# Reading a nanobody interface with an Xre/MbcA/ParS-like antitoxin

The target is an antitoxin Xre/MbcA/ParS-like toxin-binding domain-containing protein from Pseudomonadota, possibly one domain of it: MEMLERYYSGEKDWNDFALSFSEFKDLDQVVELAGLLNGNIDVATVIWGKVGSVGAKDWIYKKVNALDKVRPIDCTEDKNLLNRLRVALMRMPC

The starting binder is a 123-residue nanobody: EVQLVESGGRLVRTGGSLRLSCAASGFTVSTAFMGWFRQAPGKEREVVAAIFGSKSYYWHADFVKGRFTISRDNAKNTVYLQMNSLKPEDTAVYYCAATVNPYSGGLWFGGYWGQGTQVTVSS

Modelled complex:
Amino acid sequence: MEMLERYYSGEKDWNDFALSFSEFKDLDQVVELAGLLNGNIDVATVIWGKVGSVGAKDWIYKKVNALDKVRPIDCTEDKNLLNRLRVALMRMPC
Amino acid sequence: EVQLVESGGRLVRTGGSLRLSCAASGFTVSTAFMGWFRQAPGKEREVVAAIFGSKSYYWHADFVKGRFTISRDNAKNTVYLQMNSLKPEDTAVYYCAATVNPYSGGLWFGGYWGQGTQVTVSS
């Protein structure tokens, strides 16, 4: 199975997708997630919208099968892993 | 032009205290994500603390919780890291970083970084 980052379609598509979650950017819990994610507030807003208020903070520390058992929190400093996380989020059902 | 200038790093003894400063220009610290990172020789850079938004929400990594405190002074456009109960394991270059555009890939791919300030904790 090919890694999800191979399906990353570029910054414009990610940014357009993430903007639909931008209403969450000022929530205290989303700002906390962004801090944990090294300032990636776009990723934080999407995680909040997809995973929800109860599970988002725990989810970033879990090894996720769609990420090839990488934790979301470990994806923010490697471009391939960041793109993998972004694709996983774009594909995650709401 | 965005600039971040760290200062305050020096040699201190175990158990000592130190305050790092990060003076910012070209943007307003009160509306940015600001973070402190550190890198010890032979190790990967790791986040130490962050402060964000107009509400001054802040976060500290577990390995420094209770010992380090991030803060900011909006009038001086400066972010601080108060470091207490220092241990030799805290020896590292400390970097200030900021993301002024939250949809630009975070601190690593769209942020600004200072030159770093050396903190050395002797036994």
């Amino acid at each position: 199975m090919e890694m999800l980052e191979r399906y990353y379609s570029g910054e414009k598509d990610w940014n357009d997708f993430a903007l639909s979650f931008s209403e969450f950017k000022d929530l205290d819990q989303v700002v906390e997630l962004a801090g944990l994610l090294n300032g990636n507030i776009d990723v934080a807003t999407v995680i909040w919208g997809k995973v929800g208020s109860v599970g988002a903070k725990d989810w970033i520390y879990k090894k996720v099968n769609a990420l090839d058992k990488v934790r979301p929190i470990d994806c923010t400093e490697d471009k391939n892993l960041l793109n993998r996380l972004r694709v996983a989020l774009m594909r995650m059902p709401c | 032009e965005v600039q971040l200038v760290e200062s305050g790093g020096r040699l201190v003894r175990t158990g000592g205290s130190l305050r790092l400063s990060c003076a910012a220009s070209g943007f307003t610290v009160s509306t940015a994500f600001m973070g402190w990172f550190r890198q010890a020789p032979g190790k990967e850079r790791e986040v130490v603390a962050a402060i964000f938004g107009s509400k001054s929400y802040y976060w500290h990594a577990d390995f420094v919780k209770g010992r380090f405190t991030i803060s900011r002074d909006n009038a001086k456009n400066t972010v601080y890291l108060q470091m207490n109960s220092l241990k030799p394991e805290d020896t590292a270059v400390y970097y200030c970083a900021a993301t002024v555009n939250p949809y630009s890939g975070g601190l690593w791919f769209g942020g600004y970084w200072g030159q770093g300030t050396q903190v050395t904790v002797s036994s």

Residues are numbered sequentially along each chain, without an antibody numbering scheme. All structures and binding outcomes here are computer predictions, and none has been measured.

The site is largely helical, with loops mixing acidic and nonpolar residues. At the start, the binder's Phe33 (CDR1) lies against the target's Val31, Ala34 and Gly39, and binder Phe52 (CDR2) also meets Val31. The binder's CDR3 loop reaches target Ser22, Asn38, Asn40 and a patch of Glu77, Asp78, Lys79 and Leu82. Each design is made from the best so far, called the current lead.

1. Would one expect lysine 55 to histidine (CDR2) with glycine 106 to serine (CDR3) to bind less well than the start? Yes, weaker binding is expected. Binder Lys55 only grazes target Asp26, while Gly106 forms a backbone hydrogen bond to target Asn40. The variant cannot be placed reliably, and the paired result does not tell us which mutation costs more.

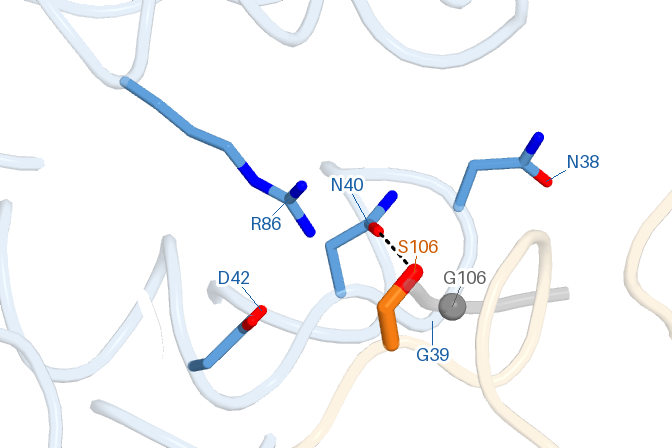
Glycine 106 to serine near target Asn38, Gly39 and Asn40, with the old residue gray, the new one orange and the target's residues blue. Throughout, dashed lines are the polar contacts of just the one model drawn; the text follows the consensus of the predictions, so the two can differ.

2. Is serine 104 to threonine, in CDR3, predicted to bind less well than the current lead? Yes, it is. Binder Ser104 has no lasting contact with the target, and the threonine design has no dependable pose, so the contacts do not explain the cost of one added methyl group.

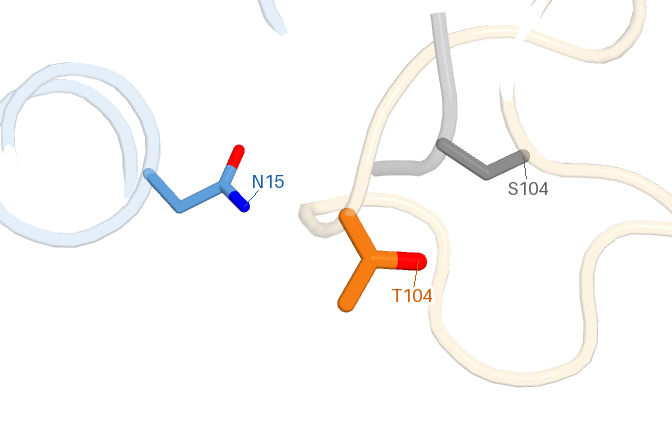
Serine 104 to threonine near target Asn15.

3. What's the verdict on lysine 55 to arginine with proline 102 to asparagine? Unfavourable, with weaker predicted binding. Binder Lys55 brushes target Asp26, and Pro102, in CDR3, brushes target Ile41 and Asp42. The new contacts are uncertain. Arginine keeps the charge, whereas losing proline may loosen the loop, though neither mutation is tested alone.

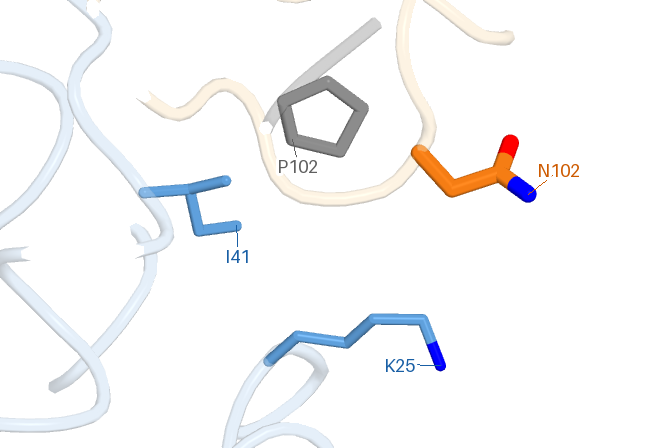
Proline 102 to asparagine, overlaid on the earlier pose beside target Lys25 and Ile41.

4. Is leucine 107 to tyrosine with phenylalanine 109 to glycine, both in CDR3, expected to bind less well? Yes, that is the prediction. Binder Leu107 rests on target Asn38, their backbones hydrogen-bonded, and binder Phe109 covers target Glu77, Asp78, Lys79 and Leu82. The variant finds no clear orientation, perhaps partly because glycine has no side chain to cover that patch.

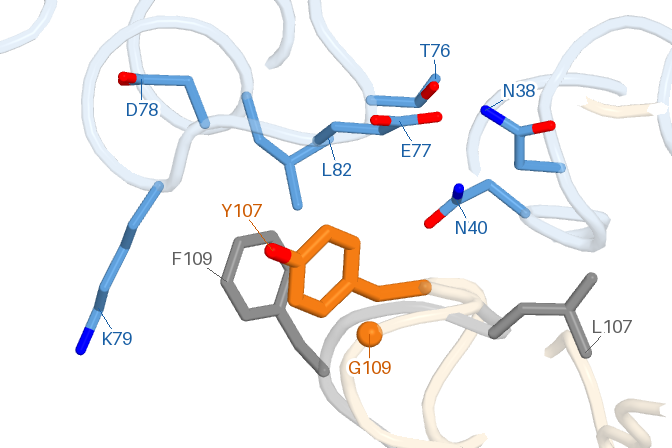
Leucine 107 to tyrosine and phenylalanine 109 to glycine, overlaid on the earlier pose near target Asn38, Glu77 and Leu82.

5. Does threonine 99 to asparagine with phenylalanine 109 to asparagine weaken modelled binding? Yes, it does. Binder Thr99, in CDR3, makes only glancing contact with target Gly39. At 109, a small polar amide seems a poor substitute for a ring lying against target Leu82, but no trustworthy structure confirms this.

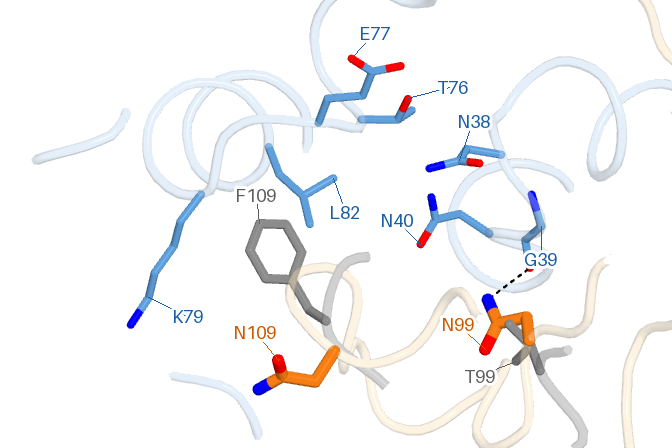
Threonine 99 and phenylalanine 109 to asparagine, near target Gly39, Glu77 and Leu82.

6. How does glycine 106 to serine fare alone? Unfavourably: computed binding weakens. Without a settled pose, the fate of the bond to target Asn40 is unknown. Glycine allows tight turns and close approaches, which this CDR3 may need in its present setting.

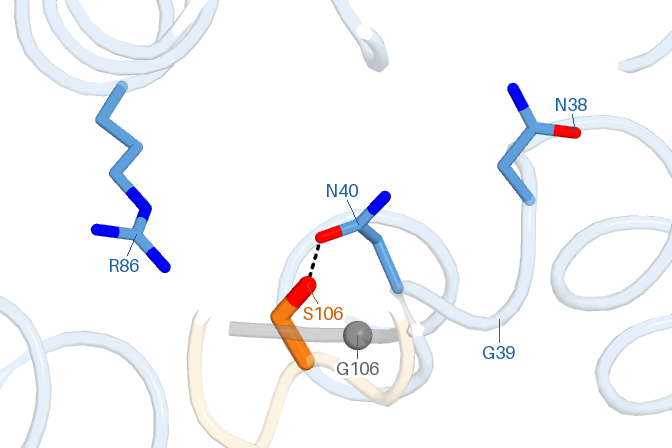
Glycine 106 to serine beside target Asn40 and Arg86.

7. Would one expect threonine 99 to leucine with phenylalanine 109 to leucine to bind less well than the current lead? Yes, weaker binding is expected. The old contacts, with target Gly39 and the Glu77 patch, have no reliable counterparts in the variant. Nonpolar character alone may be insufficient at binder position 109, or leucine may crowd position 99.

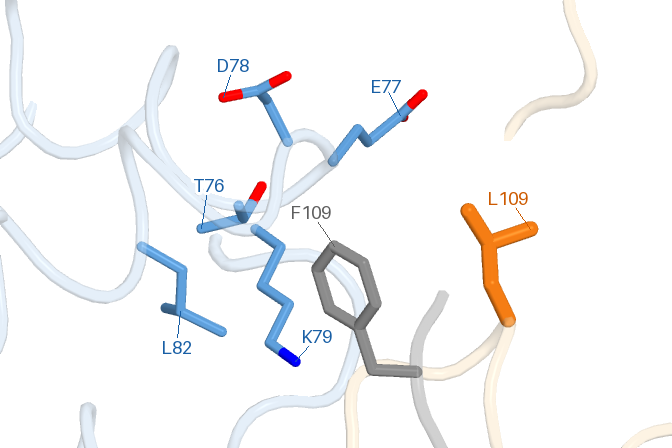
Phenylalanine 109 to leucine against target Glu77, Asp78, Lys79 and Leu82.

8. Does tyrosine 57 to valine (CDR2) with glycine 106 to serine lower computed binding? No, it is predicted to bind about as well, and the start remains the lead. Binder Tyr57 skims target Val31, whereas Val57 packs against both Asp28 and Val31. Binder Ser106 hydrogen-bonds to target Asn40, Trp59 meets target Gly35, and Leu107 gains a backbone bond to target Gly39. However, binder Glu44 approaches the like-charged target Glu77. Since the serine alone is unfavourable, valine appears to compensate for it.

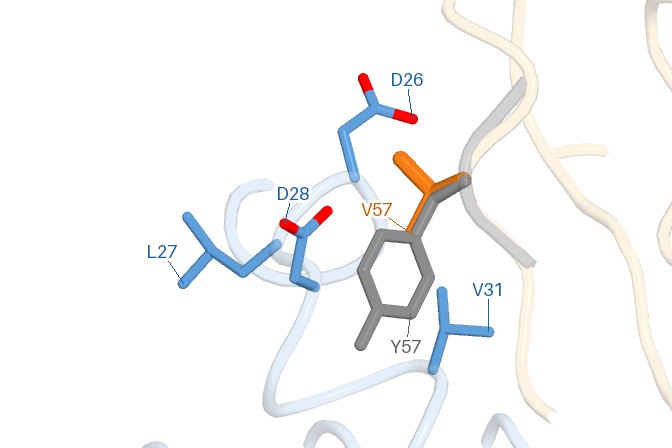
Tyrosine 57 to valine near target Asp28 and Val31, with the old binder overlaid on the new pose.

9. What's the verdict on tyrosine 58 to phenylalanine (CDR2) with tryptophan 108 to lysine (CDR3)? Very favourable: predicted binding improves greatly, and both mutations enter the current lead. Binder Trp108 lies against target Glu77 and hydrogen-bonds to its backbone. Lys108 keeps the packing and forms a salt bridge instead, matching the acid with a positive charge. Binder position 58, previously without a stable contact, gains a backbone hydrogen bond to target Asp28. Binder Tyr57 also reaches target Leu27, and Tyr103 reaches target Asn15 and Ala18. Either mutation, or both, could be responsible.

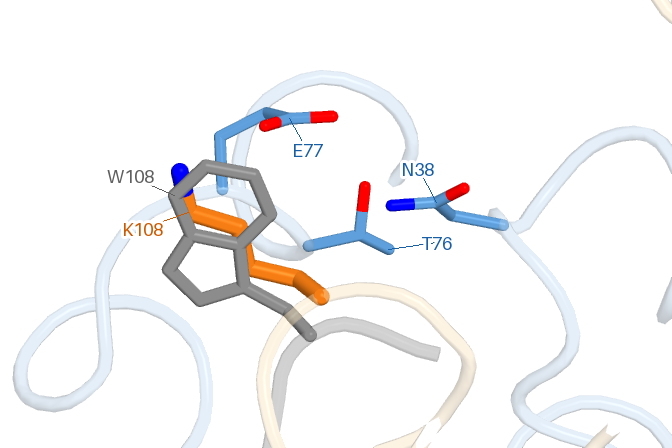
Tryptophan 108 to lysine beside target Asn38, Thr76 and Glu77.

10. Is glycine 106 to asparagine with phenylalanine 109 to arginine expected to bind less well? Yes, predicted binding is much weaker. No convincing pose emerges. Asparagine may disturb the binder's backbone bond to target Asn40, while arginine would bring positive charge toward target Lys79 and nonpolar Leu82, despite the acids nearby.

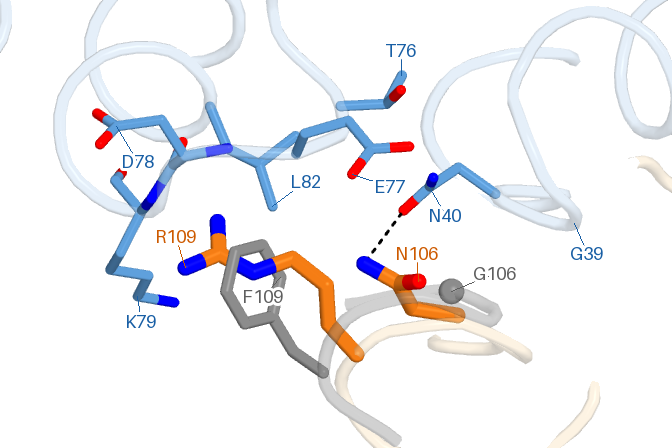
Glycine 106 to asparagine and phenylalanine 109 to arginine, near target Asn40, Lys79 and Leu82.

11. Is phenylalanine 33 to asparagine with lysine 108 to serine predicted to bind less well than the current lead? Yes, far less well in the prediction. The binder gives up both the ring on target Ala34 and Gly39 and the charge paired with target Glu77. Either loss could explain why the design no longer docks convincingly.

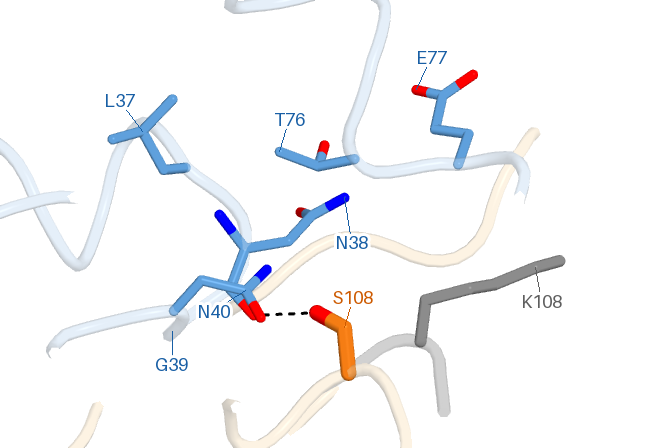
Lysine 108 to serine near target Asn38 and Glu77.

12. What about glycine 105 to isoleucine, in CDR3? Very unfavourable, with much weaker computed binding. Binder Gly105 sits just within reach of target Asn40, Leu82 and Arg86. A branched side chain probably finds no room there or distorts the loop, although the variant's placement is too uncertain to show which.

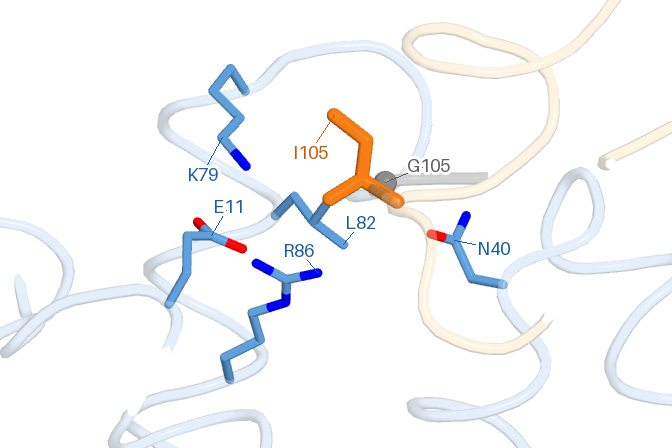
Glycine 105 to isoleucine among target Asn40, Leu82 and Arg86.

13. Should we expect tyrosine 103 to lysine, in CDR3, to weaken binding? Yes, a large loss is expected. Binder Tyr103 spreads across target Asn15, Ala18 and Asp42. Lysine could in principle pair with that aspartate, but it yields no reliable pose. The broad ring seems to matter more than a complementary charge.

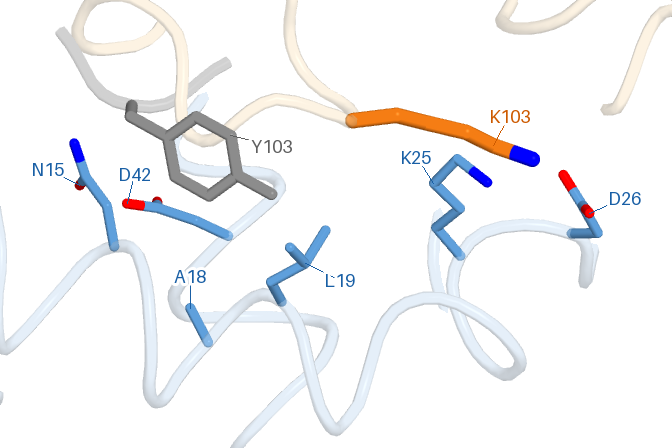
Tyrosine 103 to lysine, overlaid on the earlier pose near target Asn15, Ala18 and Asp42.

14. Does phenylalanine 109 to glycine, by itself, reduce predicted binding? Yes, modelled binding is weaker. The binder still docks, but its packing on target Glu77, Asp78, Lys79 and Leu82 disappears at this position. Binder Tyr103 also leaves target Asn15 and Ala18, while Lys108 gains contact with target Asn38. The ring may therefore help position the rest of CDR3.

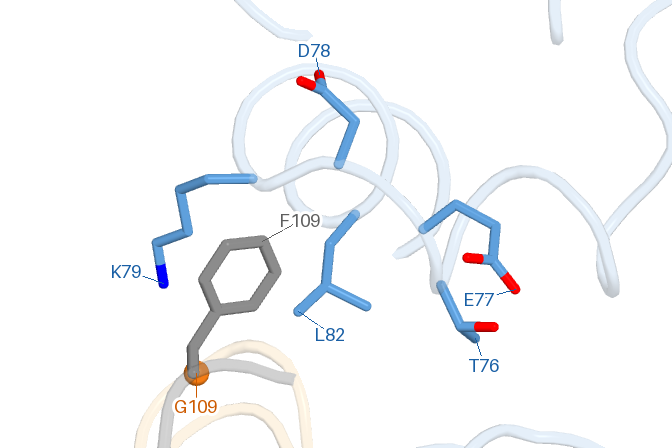
Phenylalanine 109 to glycine beside target Glu77, Asp78, Lys79 and Leu82.

15. What's the verdict on leucine 107 to histidine? Very favourable: predicted binding rises sharply, making this the current lead. The local contacts do not explain it. Binder Leu107 packs against target Asn38 and Gly39 and bonds to the Asn38 backbone, whereas His107 merely brushes target Asn40 and Arg86. The binder also loses Trp59 on target Val31, Tyr103 on target Asn15, and the Gly106 bond to target Asn40. Yet binder Phe33 gains target Val31, Gly35 and Ile41, suggesting a shift that seats its ring better on nonpolar surface.

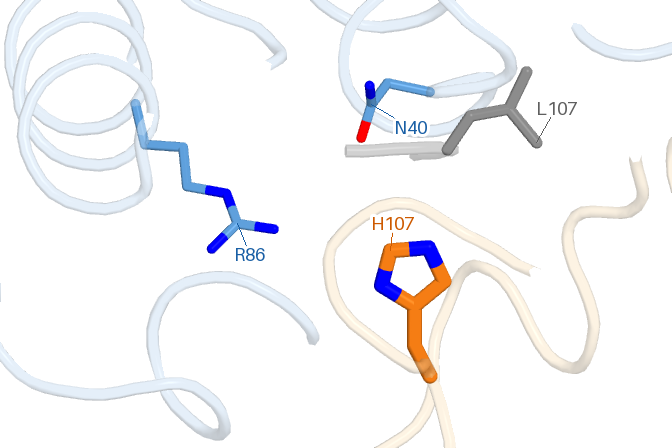
Leucine 107 to histidine near target Asn40 and Arg86, with the old binder overlaid on the new pose.

16. Is phenylalanine 52 to tryptophan, in CDR2, expected to bind less well? Yes, computed binding is weaker. Binder Phe52 lies against target Lys25 and Ile41. Trp52 keeps both, adds target Val31 and hydrogen-bonds to the Lys25 backbone, while binder Trp59 regains Val31. These additions do not account for the decline, so more contacts need not mean a better fit.

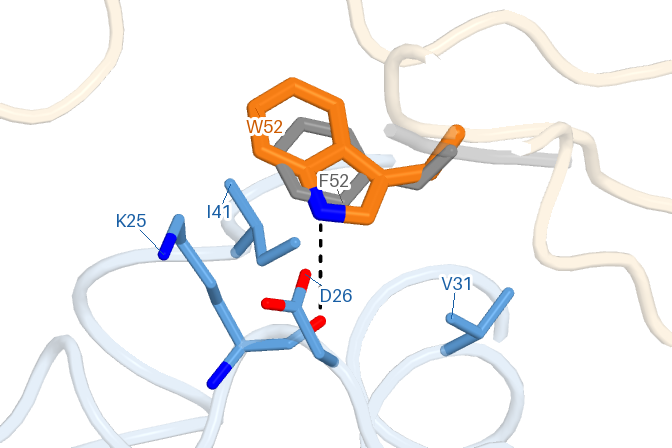
Phenylalanine 52 to tryptophan among target Lys25, Val31 and Ile41.

17. Does phenylalanine 58 to tyrosine with tyrosine 103 to asparagine lower predicted binding? Yes, by a wide margin. In the current lead, binder Phe58 has its backbone bond to target Asp28, while Tyr103 covers target Ala18, Leu19, Ser22 and Asp42 and hydrogen-bonds to Thr45. The variant's contacts are unresolved, but asparagine looks too short to span that surface.

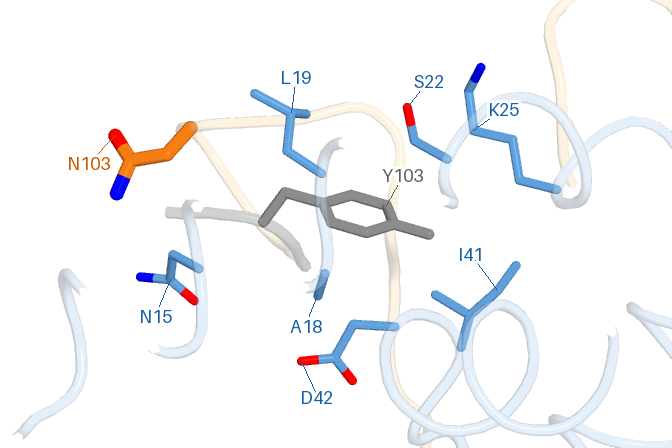
Tyrosine 103 to asparagine, overlaid on the earlier pose near target Ala18, Leu19, Ser22 and Asp42.

18. How does tyrosine 57 to threonine fare with phenylalanine 58 to tyrosine? Favourably: predicted binding improves, and both mutations are carried forward. Binder Tyr57 rests on target Asp26 and Leu27. Thr57 keeps these, adds target Asp28 and Val31, and hydrogen-bonds to the Asp26 backbone. Binder Tyr58 now only grazes target Asp28 and Val31, without its backbone bond, and Trp59 loses a hydrogen bond to target Glu32. As in design 8, a compact branched residue seems to suit position 57, though threonine is not tested alone.

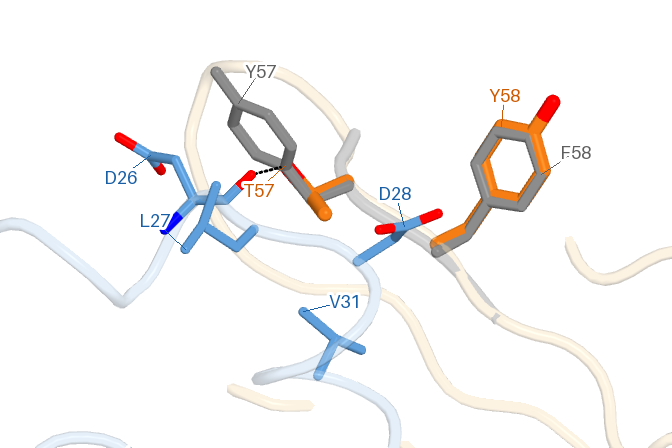
Tyrosine 57 to threonine and phenylalanine 58 to tyrosine beside target Asp26, Leu27, Asp28 and Val31.

19. Would one expect phenylalanine 33 to asparagine alone to bind less well than the current lead? Yes, much weaker binding is expected. Binder Phe33 nestles among target Val31, Ala34, Gly35, Gly39 and Ile41. These small and nonpolar residues plausibly offer a ring a close fit and an amide little, and the variant has no well-defined pose.

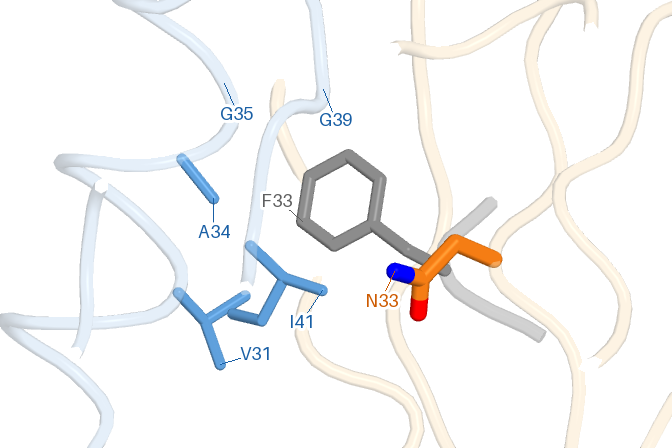
Phenylalanine 33 to asparagine among target Val31, Ala34, Gly35, Gly39 and Ile41.

The best overall is design 18, predicted to bind far better than the start and modelled with a confident interface. Its net mutations are tyrosine 57 to threonine, leucine 107 to histidine and tryptophan 108 to lysine: EVQLVESGGRLVRTGGSLRLSCAASGFTVSTAFMGWFRQAPGKEREVVAAIFGSKSTYWHADFVKGRFTISRDNAKNTVYLQMNSLKPEDTAVYYCAATVNPYSGGHKFGGYWGQGTQVTVSS

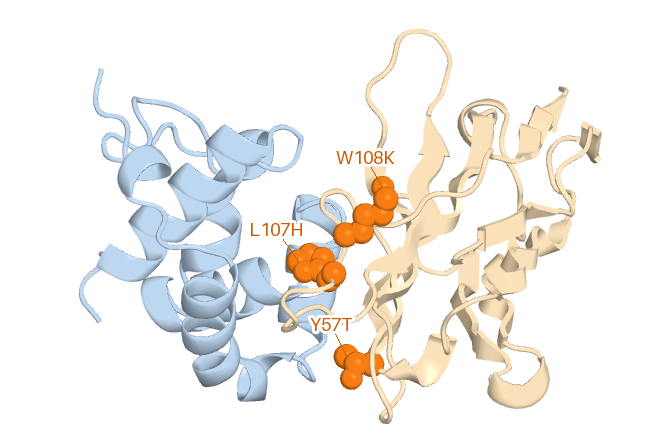
The whole final complex, with the target pale blue, the binder pale orange and the side chains that differ from the start as orange spheres.

What does this target want from a binder? The predictions favour aromatic anchors: Phe33 on the nonpolar surface around target Val31 and Ile41, Tyr103 across target Ala18 to Ser22 with a bond to Thr45, and Phe109 on the patch from target Glu77 to Leu82. They also favour a compact residue at binder position 57, beside the target's Asp26 loop, and histidine over leucine at 107. Binder Lys108 arrives with a large predicted gain, although its salt bridge is not among the final design's main contacts.

The predictions argue against replacing those rings with small or charged side chains, even near target acids, and against enlarging binder Phe52 to tryptophan. In CDR3 they favour keeping Ser104, Gly105 and Gly106 small, with serine at 106 breaking even only alongside Val57.